Design review of a minibinder against a phage repressor domain

The starting design was an 80-residue minibinder directed at a bacteriophage CI repressor C-terminal domain-containing protein from Photobacterium frigidiphilum. All structures and binding changes described here were computed, and none came from the lab.

Target sequence: MKNVSAQGVLVPYYELKNGDFIDKGKMFFDPQFLEGMPEAEHLMLVQHDGQKLFVDTNNTKVISGKYLVSFDGLNTVNNLQRIPGGKVFMDLSGEKIEIQENKLIVIGMVVG

Starting binder sequence: SIITLTDKDGNTLEIEQISKTETQATVKYKDENGEPIIAVFLVPAGLTYDQIRDAVAEKIMYYLGDDDLVELVKNLFKLN

Predicted starting complex, target first:
């Protein structure tokens, strides 16, 4: 077998620290490990609070779940819930705050 | 539990059964430029260490074609 890498099994790897991304390069994942996940070319891996999280960058429409977002120049991982009127609830340390959706840049949904 | 194999250069292979049917093997090493690399593989659960070594080496050759990484992995099993 030649030097062949399955496209989309190399996943960009970042650490999220104090609202900033630190580029950690890429990780190779056995395609079998990613079975059942969204297409690997849309995944990024984010280390946050000692855990590695897969983020689907092709899923940027907030409905209900955990999302990687950017607001006020800071990147963060929060539970979000869409509510009527172009708004979302964001869970901040057990307190839900209401934010206009157009104030958020949604990077992707946490899928694993 | 996680079993960790280590060599003198600090390269590691971590082995963990993650389900009834799957074992995860994670290789942490440095490429030819000294940059840290992490590669994650899945193999069947219940394999012996010799079988895990061979399965991981086969996947390395199939997906990466990296003879040096294959030898690194084989040496990790030999030293531990």

The binder sat with its fourth strand alongside a strand of the target. Binder I38, V40 and L42 made backbone hydrogen bonds to the stretch from target F28 to D30. I38 also lay against target M27, V40 against F29 and F33, and L42 against Q32 and F33, while binder A39 and F41 met target F28.

The binder's first helix supplied the rest of the interface. Its K59 formed a salt bridge with target D30 and a hydrogen bond with Q32. Binder Y63 and L64 rested on target F28, with Y63 also reaching P31 and bonding backbone to backbone with S5.

Each design below added a mutation to the baseline, meaning the best design up to that point, and was compared with it. Mutations always refer to binder residues.

Design 1. D67P replaced an aspartate in the binder's second helix that had no lasting contact with the target. With this mutation, affinity was predicted to hold steady. The proline made no lasting contact either. Proline restricts the backbone and can disrupt a helix, but neither that nor the lost charge appeared to matter here. The starting design remained the baseline.

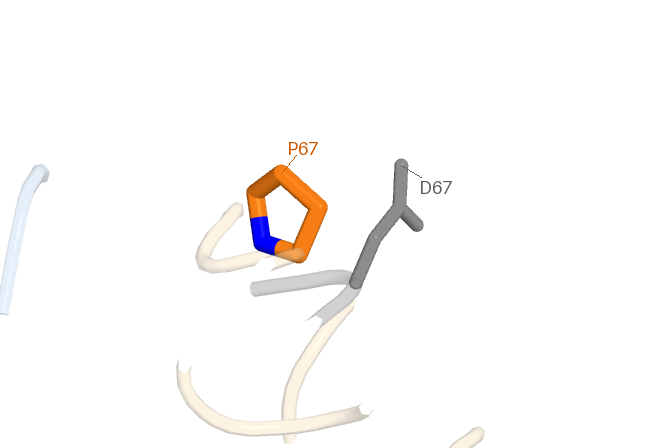
D67P, with no target residue near enough to draw; in the close-ups the old side chain is gray, the new one orange and target residues blue. The close-ups each come from a single predicted structure, whose polar contacts are dashed; a bond that most other predictions lack is treated as absent in the text.

Design 2. L64F put an aromatic ring in place of a first-helix leucine that touched target F28. The variant's predicted affinity was similar to the baseline's. The phenylalanine kept the F28 contact and also reached target M1 and V4. These lie at the start of the target chain, which may be too mobile to reward extra contact. The mutation was not kept.

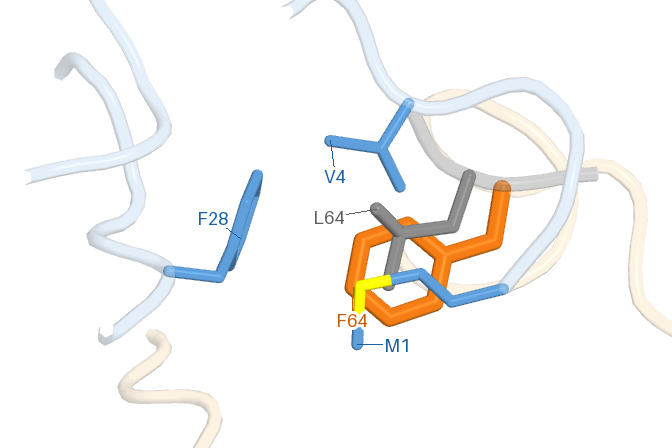
L64F with target M1, V4 and F28.

Design 3. The binder was altered by F41N, at a fourth-strand position whose ring lay against target F28. Its predicted grip was greatly loosened, and the complex could no longer be modelled with confidence. A small polar amide is a poor substitute for a ring that buries a nonpolar surface, which probably accounted for the loss. F41 stayed.

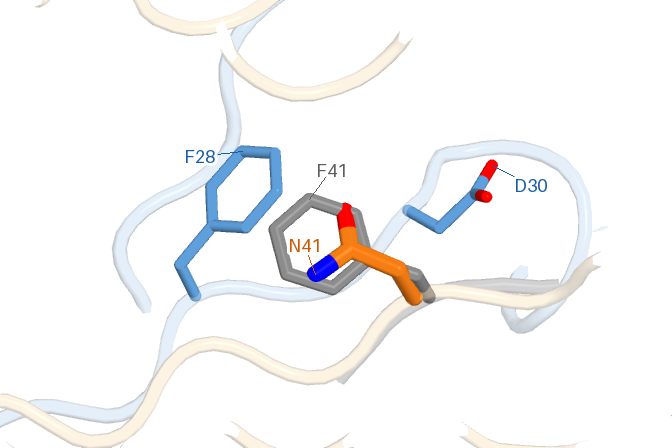
F41N with target F28 and D30.

Design 4. K59L exchanged the first-helix lysine that paired with target D30 and hydrogen-bonded to Q32 for a leucine. With leucine there, affinity was expected to fall sharply. No reliable binding arrangement emerged. Leucine can mimic the nonpolar stem of lysine but not its charged tip, so the likely cost was leaving the target's acidic D30 without a partner. The lysine was retained.

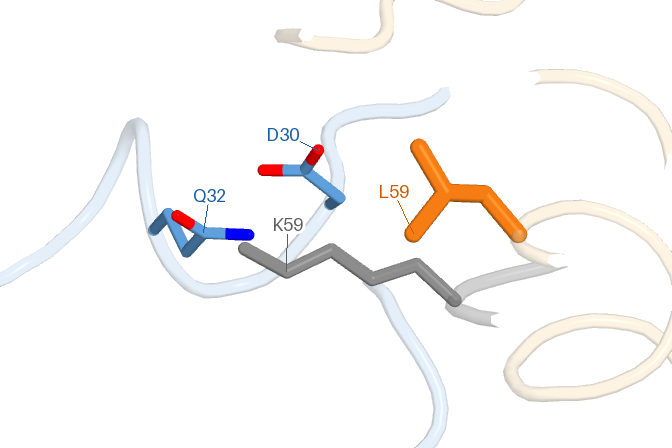
K59L with target D30 and Q32.

Design 5. L42T changed the fourth-strand leucine that lay against target Q32 and F33 and bonded through its backbone to D30. Predicted affinity for this variant was far lower than the baseline's, and its placement on the target was uncertain. Threonine generally suits strands and could in principle make the same backbone bond. That pointed to the side chain, which was shorter, more polar and presumably less able to cover target F33. The baseline was unchanged.

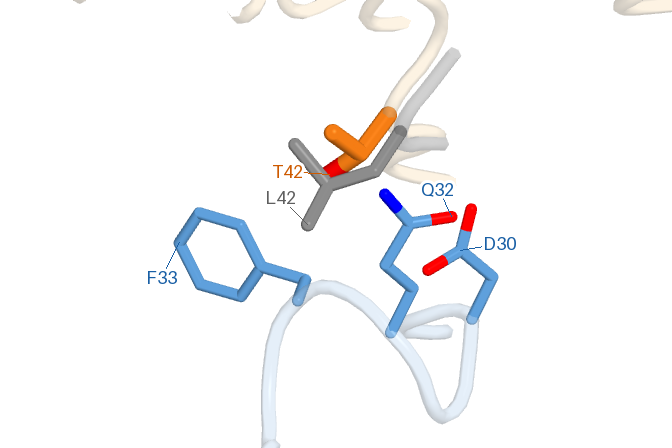
L42T with target D30, Q32 and F33.

Design 6. F41R replaced the binder ring next to target F28 with a long, positively charged side chain. The modelled hold on the target was much weakened, with no dependable docked structure. Although target D30 was nearby, any attraction to it evidently did not make up for the phenylalanine. As with asparagine, a polar group seemed ill suited to the surface of F28, and the mutation was dropped.

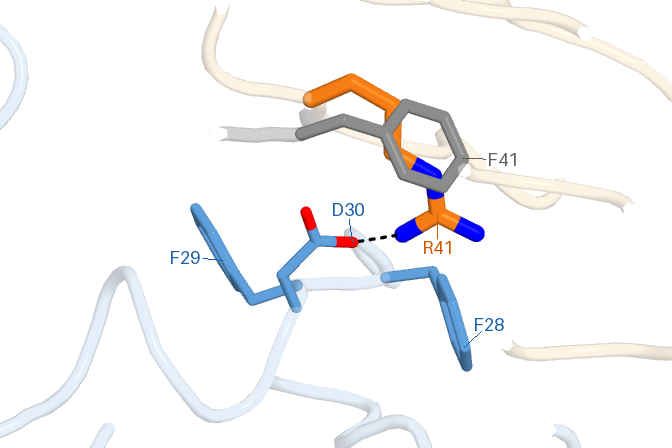
F41R with target F28, F29 and D30.

Design 7. Q24R lengthened a side chain on the binder's third strand that only grazed target F33. With the arginine in place, affinity was predicted to stay about level. The new side chain did settle against F33, as arginine often does on aromatic rings, but this peripheral contact seemed to add little. It was not carried forward.

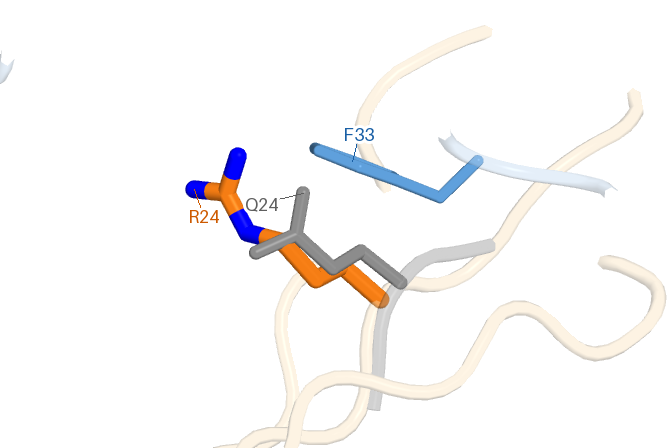
Q24R with target F33.

Design 8. M61D introduced a negative charge at a first-helix position where methionine had no persistent target contact. The variant was computed to have much the same affinity as the baseline. The aspartate did not engage the target, although neighbouring binder Y62 now touched target K2. Like L64F, it added contact near the start of the target chain to no clear benefit, and it was set aside.

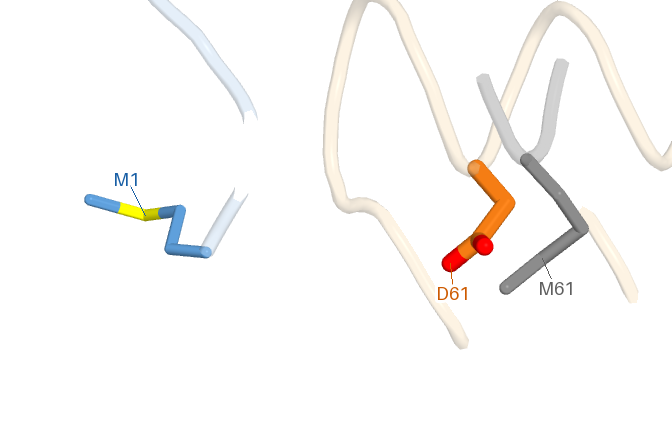
M61D with target M1.

Design 9. The binder was altered by F41W, which enlarged the aromatic side chain facing target F28. Its predicted grip was loosened, though less than with asparagine or arginine. The tryptophan touched both F28 and D30, and binder I38 gained contact with target Y13 and a backbone bond to K26. Binder Y63, however, lost its contact with F28. The larger ring may have crowded a space shared with Y63, suggesting that position 41 needed the right size as well as nonpolar character. Phenylalanine was kept.

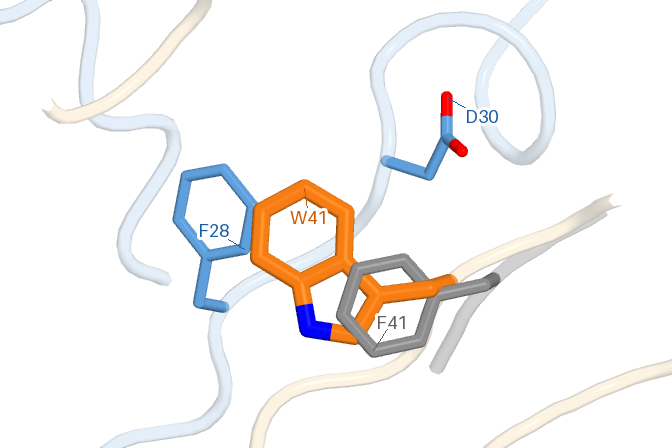
F41W with target F28 and D30.

Design 10. M61N placed a small neutral amide where the binder's methionine had stayed clear of the target. No appreciable change in affinity was predicted. The asparagine also formed no stable contact, consistent with a position outside the working interface. The starting design was still the baseline.

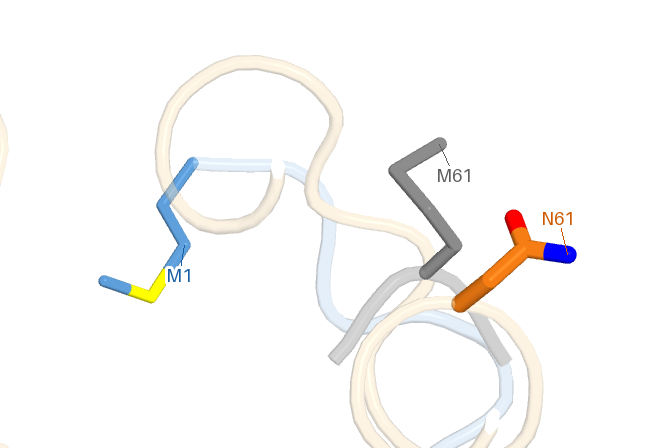
M61N with target M1.

Design 11. Y63A cut back the first-helix tyrosine that lay on target F28 and P31 and shared a backbone bond with S5. The variant's expected affinity was far below the baseline's, and the binder could not be placed with any certainty. Alanine favors helices and retains the backbone groups, so the missing ring was the likeliest cause. Aromatic rings fit well against both phenylalanine and proline, and a methyl group cannot span the two. Y63 was retained.

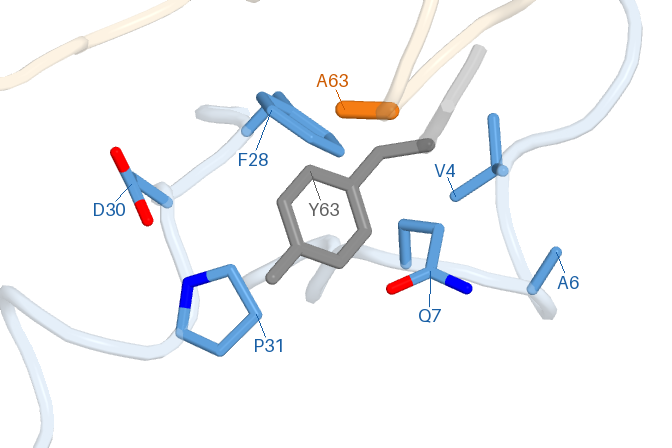
Y63A with target residues including Q7, F28 and P31.

Design 12. N80L made the binder's last residue, a loop asparagine with no regular target contact, hydrophobic. The modelled grip on the target was tightened. The leucine itself remained out of contact, but elsewhere binder E35 came to lie against target G25 and K26, close to the like-charged D23. These mixed and indirect changes did not clearly explain the gain, which may have reflected a subtle shift in fold or seating. N80L became the baseline.

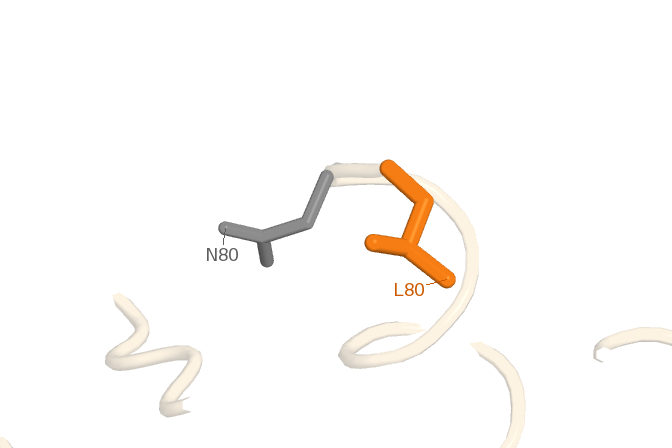
N80L, with the old binder laid onto the new pose and no target residue near enough to draw.

Design 13. Y63T, made on the N80L baseline, put a short branched side chain in place of the ring touching target F28 and P31. With threonine there, affinity was predicted to drop steeply. The threonine still met F28 but did not reach P31, and binder E35 drew away from target G25 and D23. As with alanine, a small residue apparently could not fill the tyrosine's space. The mutation was discarded.

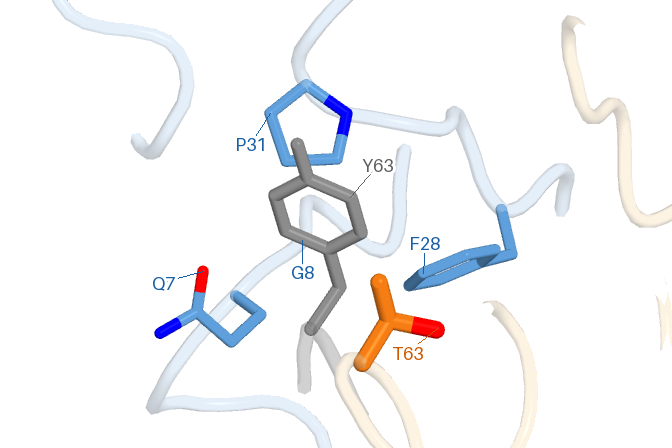
Y63T with target Q7, G8, F28 and P31.

Design 14. P36N replaced a proline in the binder's fourth strand that touched target G25 and made a backbone hydrogen bond with K26. The variant's predicted affinity was higher than the baseline's. The asparagine kept the K26 bond and gave up the G25 contact, while binder I38 gained contact with target Y13. Removing proline's backbone constraint may have let the strand sit more comfortably along the target. The Y13 contact was no guarantee of a gain, since it had also appeared with F41W. N80L/P36N became the baseline.

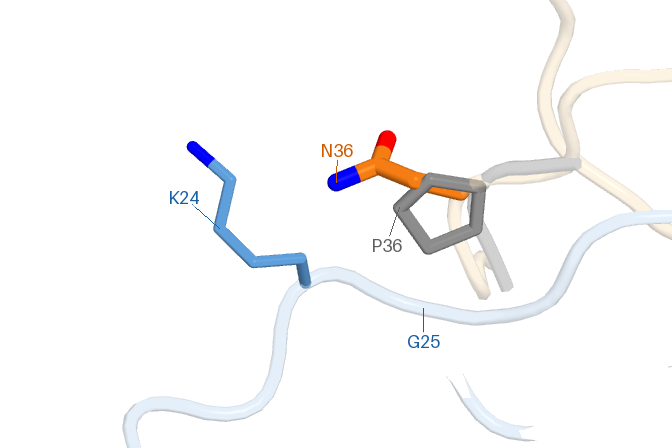
P36N with target K24 and G25.

Design 15. The binder was altered by E32D, shortening an acidic loop residue that just brushed target K2. Its computed grip stayed about as it was. The aspartate kept the charge but had no consistent target contact, which suggested that the glancing approach to K2 had contributed little. The baseline kept E32.

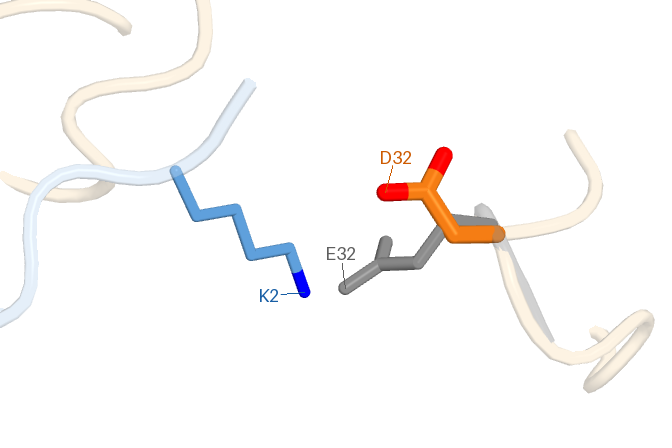
E32D with target K2.

Design 16. Y63D substituted an acid for the binder tyrosine, which in this baseline touched target Q7, F28 and P31 and made a backbone bond with G8. A large fall in affinity was predicted. The aspartate still reached F28 and P31, but lost Q7 and the G8 bond and sat near target D30. Repulsion between the two acids probably compounded the loss of the ring. The mutation was not adopted.

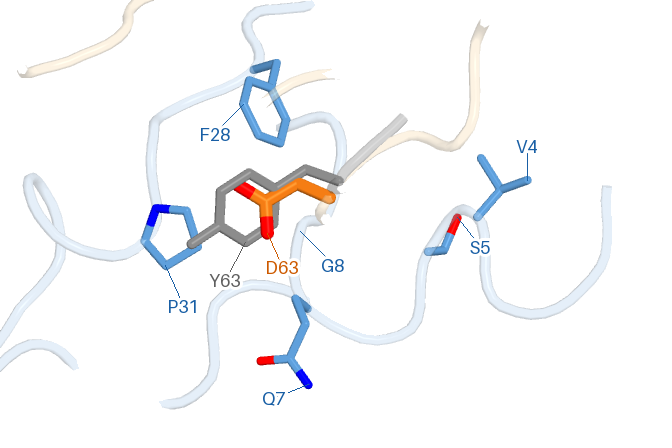
Y63D with target residues including Q7, G8, F28 and P31.

Design 17. L42Q put a polar amide at the strand position that contacted target Q32 and F33 and bonded to D30. Relative to the baseline, modelled affinity was much lower. The glutamine preserved the backbone bond to D30 and still touched F33, but no longer Q32. Taken with L42T, this implied that strand pairing was not enough and that the site favored leucine's nonpolar bulk. L42 stayed.

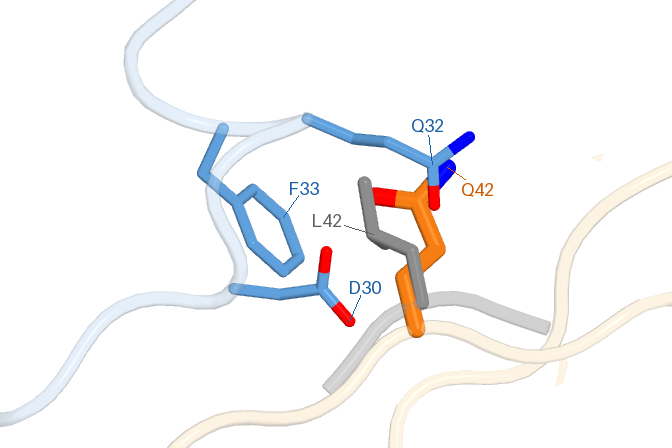
L42Q with target D30, Q32 and F33.

Design 18. Y63N swapped the tyrosine lying against target Q7, F28 and P31 for a neutral amide. The binder's predicted hold was weakened, though not as badly as by the other replacements here. The asparagine kept the backbone bond to G8 and the F28 contact, but lost Q7 and P31. Its advantage over the similarly sized aspartate fitted the idea of a charge penalty near target D30, yet it seemed no substitute for the ring. Tyrosine was kept.

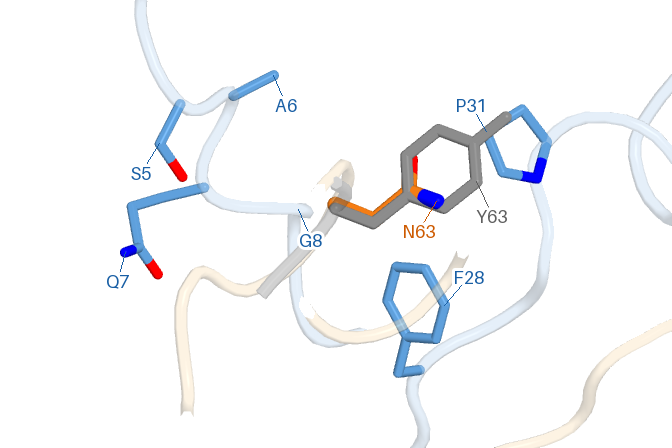
Y63N with target residues including Q7, G8, F28 and P31.

Design 19. M61I put a branched hydrophobic residue in place of the first-helix methionine, which had no sustained contact with the target. Affinity was expected to remain about the same. The isoleucine also stayed off the target. Acidic, neutral polar and hydrophobic replacements had thus all been tolerated at this position, and the baseline stood.

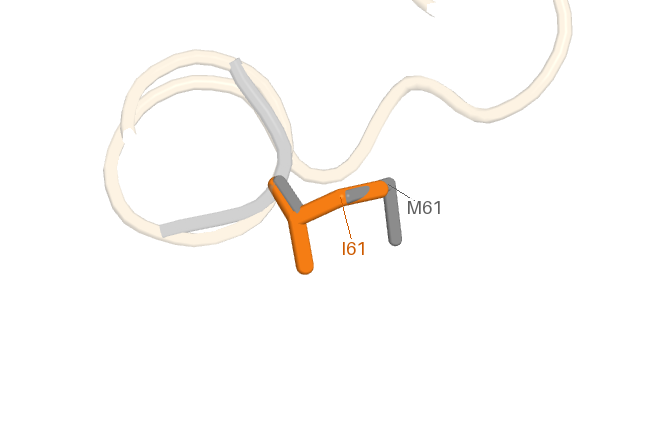
M61I, with no target residue near enough to draw.

The best design overall was N80L/P36N. Its predicted binding was far better than that of the starting design, and its interface was modelled with confidence.

Final binder sequence: SIITLTDKDGNTLEIEQISKTETQATVKYKDENGENIIAVFLVPAGLTYDQIRDAVAEKIMYYLGDDDLVELVKNLFKLL

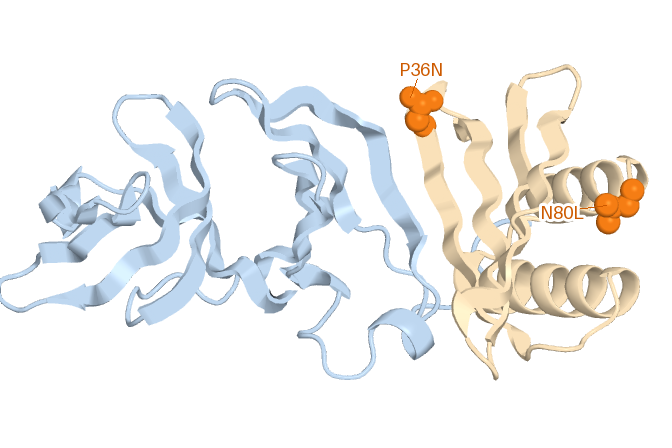
The final complex, with the target pale blue, the binder pale orange and the side chains that differ from the start shown as orange spheres.

In the final model, the binder's fourth strand made backbone bonds to target K26, F28 and D30 through N36, I38, V40 and L42. Binder K59 kept its salt bridge with target D30, while target Q32 now had a hydrogen bond with binder E22. The backbones of binder Y63 and G65 bonded to target G8 and N3, respectively.

For this target, the predictions favored a binder that pairs a strand with the stretch from K26 to D30 and covers the nonpolar surfaces of F28, P31 and F33. Four binder positions stood out as carrying the interface. They favored phenylalanine at 41 against target F28, leucine at 42 against Q32 and F33, positively charged lysine at 59 opposite D30, and the tyrosine ring at 63 across F28 and P31. Binder I38, A39 and V40 lay in the same core but were never varied. Asparagine was preferred to proline at 36, and leucine to asparagine at 80, the latter for no evident reason.

The predictions argued against small or polar replacements at binder positions 41, 42 and 63, the bulkier tryptophan at 41, an uncharged leucine at 59, and an acid at 63 beside target D30. The changes tried at 24, 32, 61, 64 and 67 made little difference, and added contacts near the start of the target chain brought no predicted gain on their own.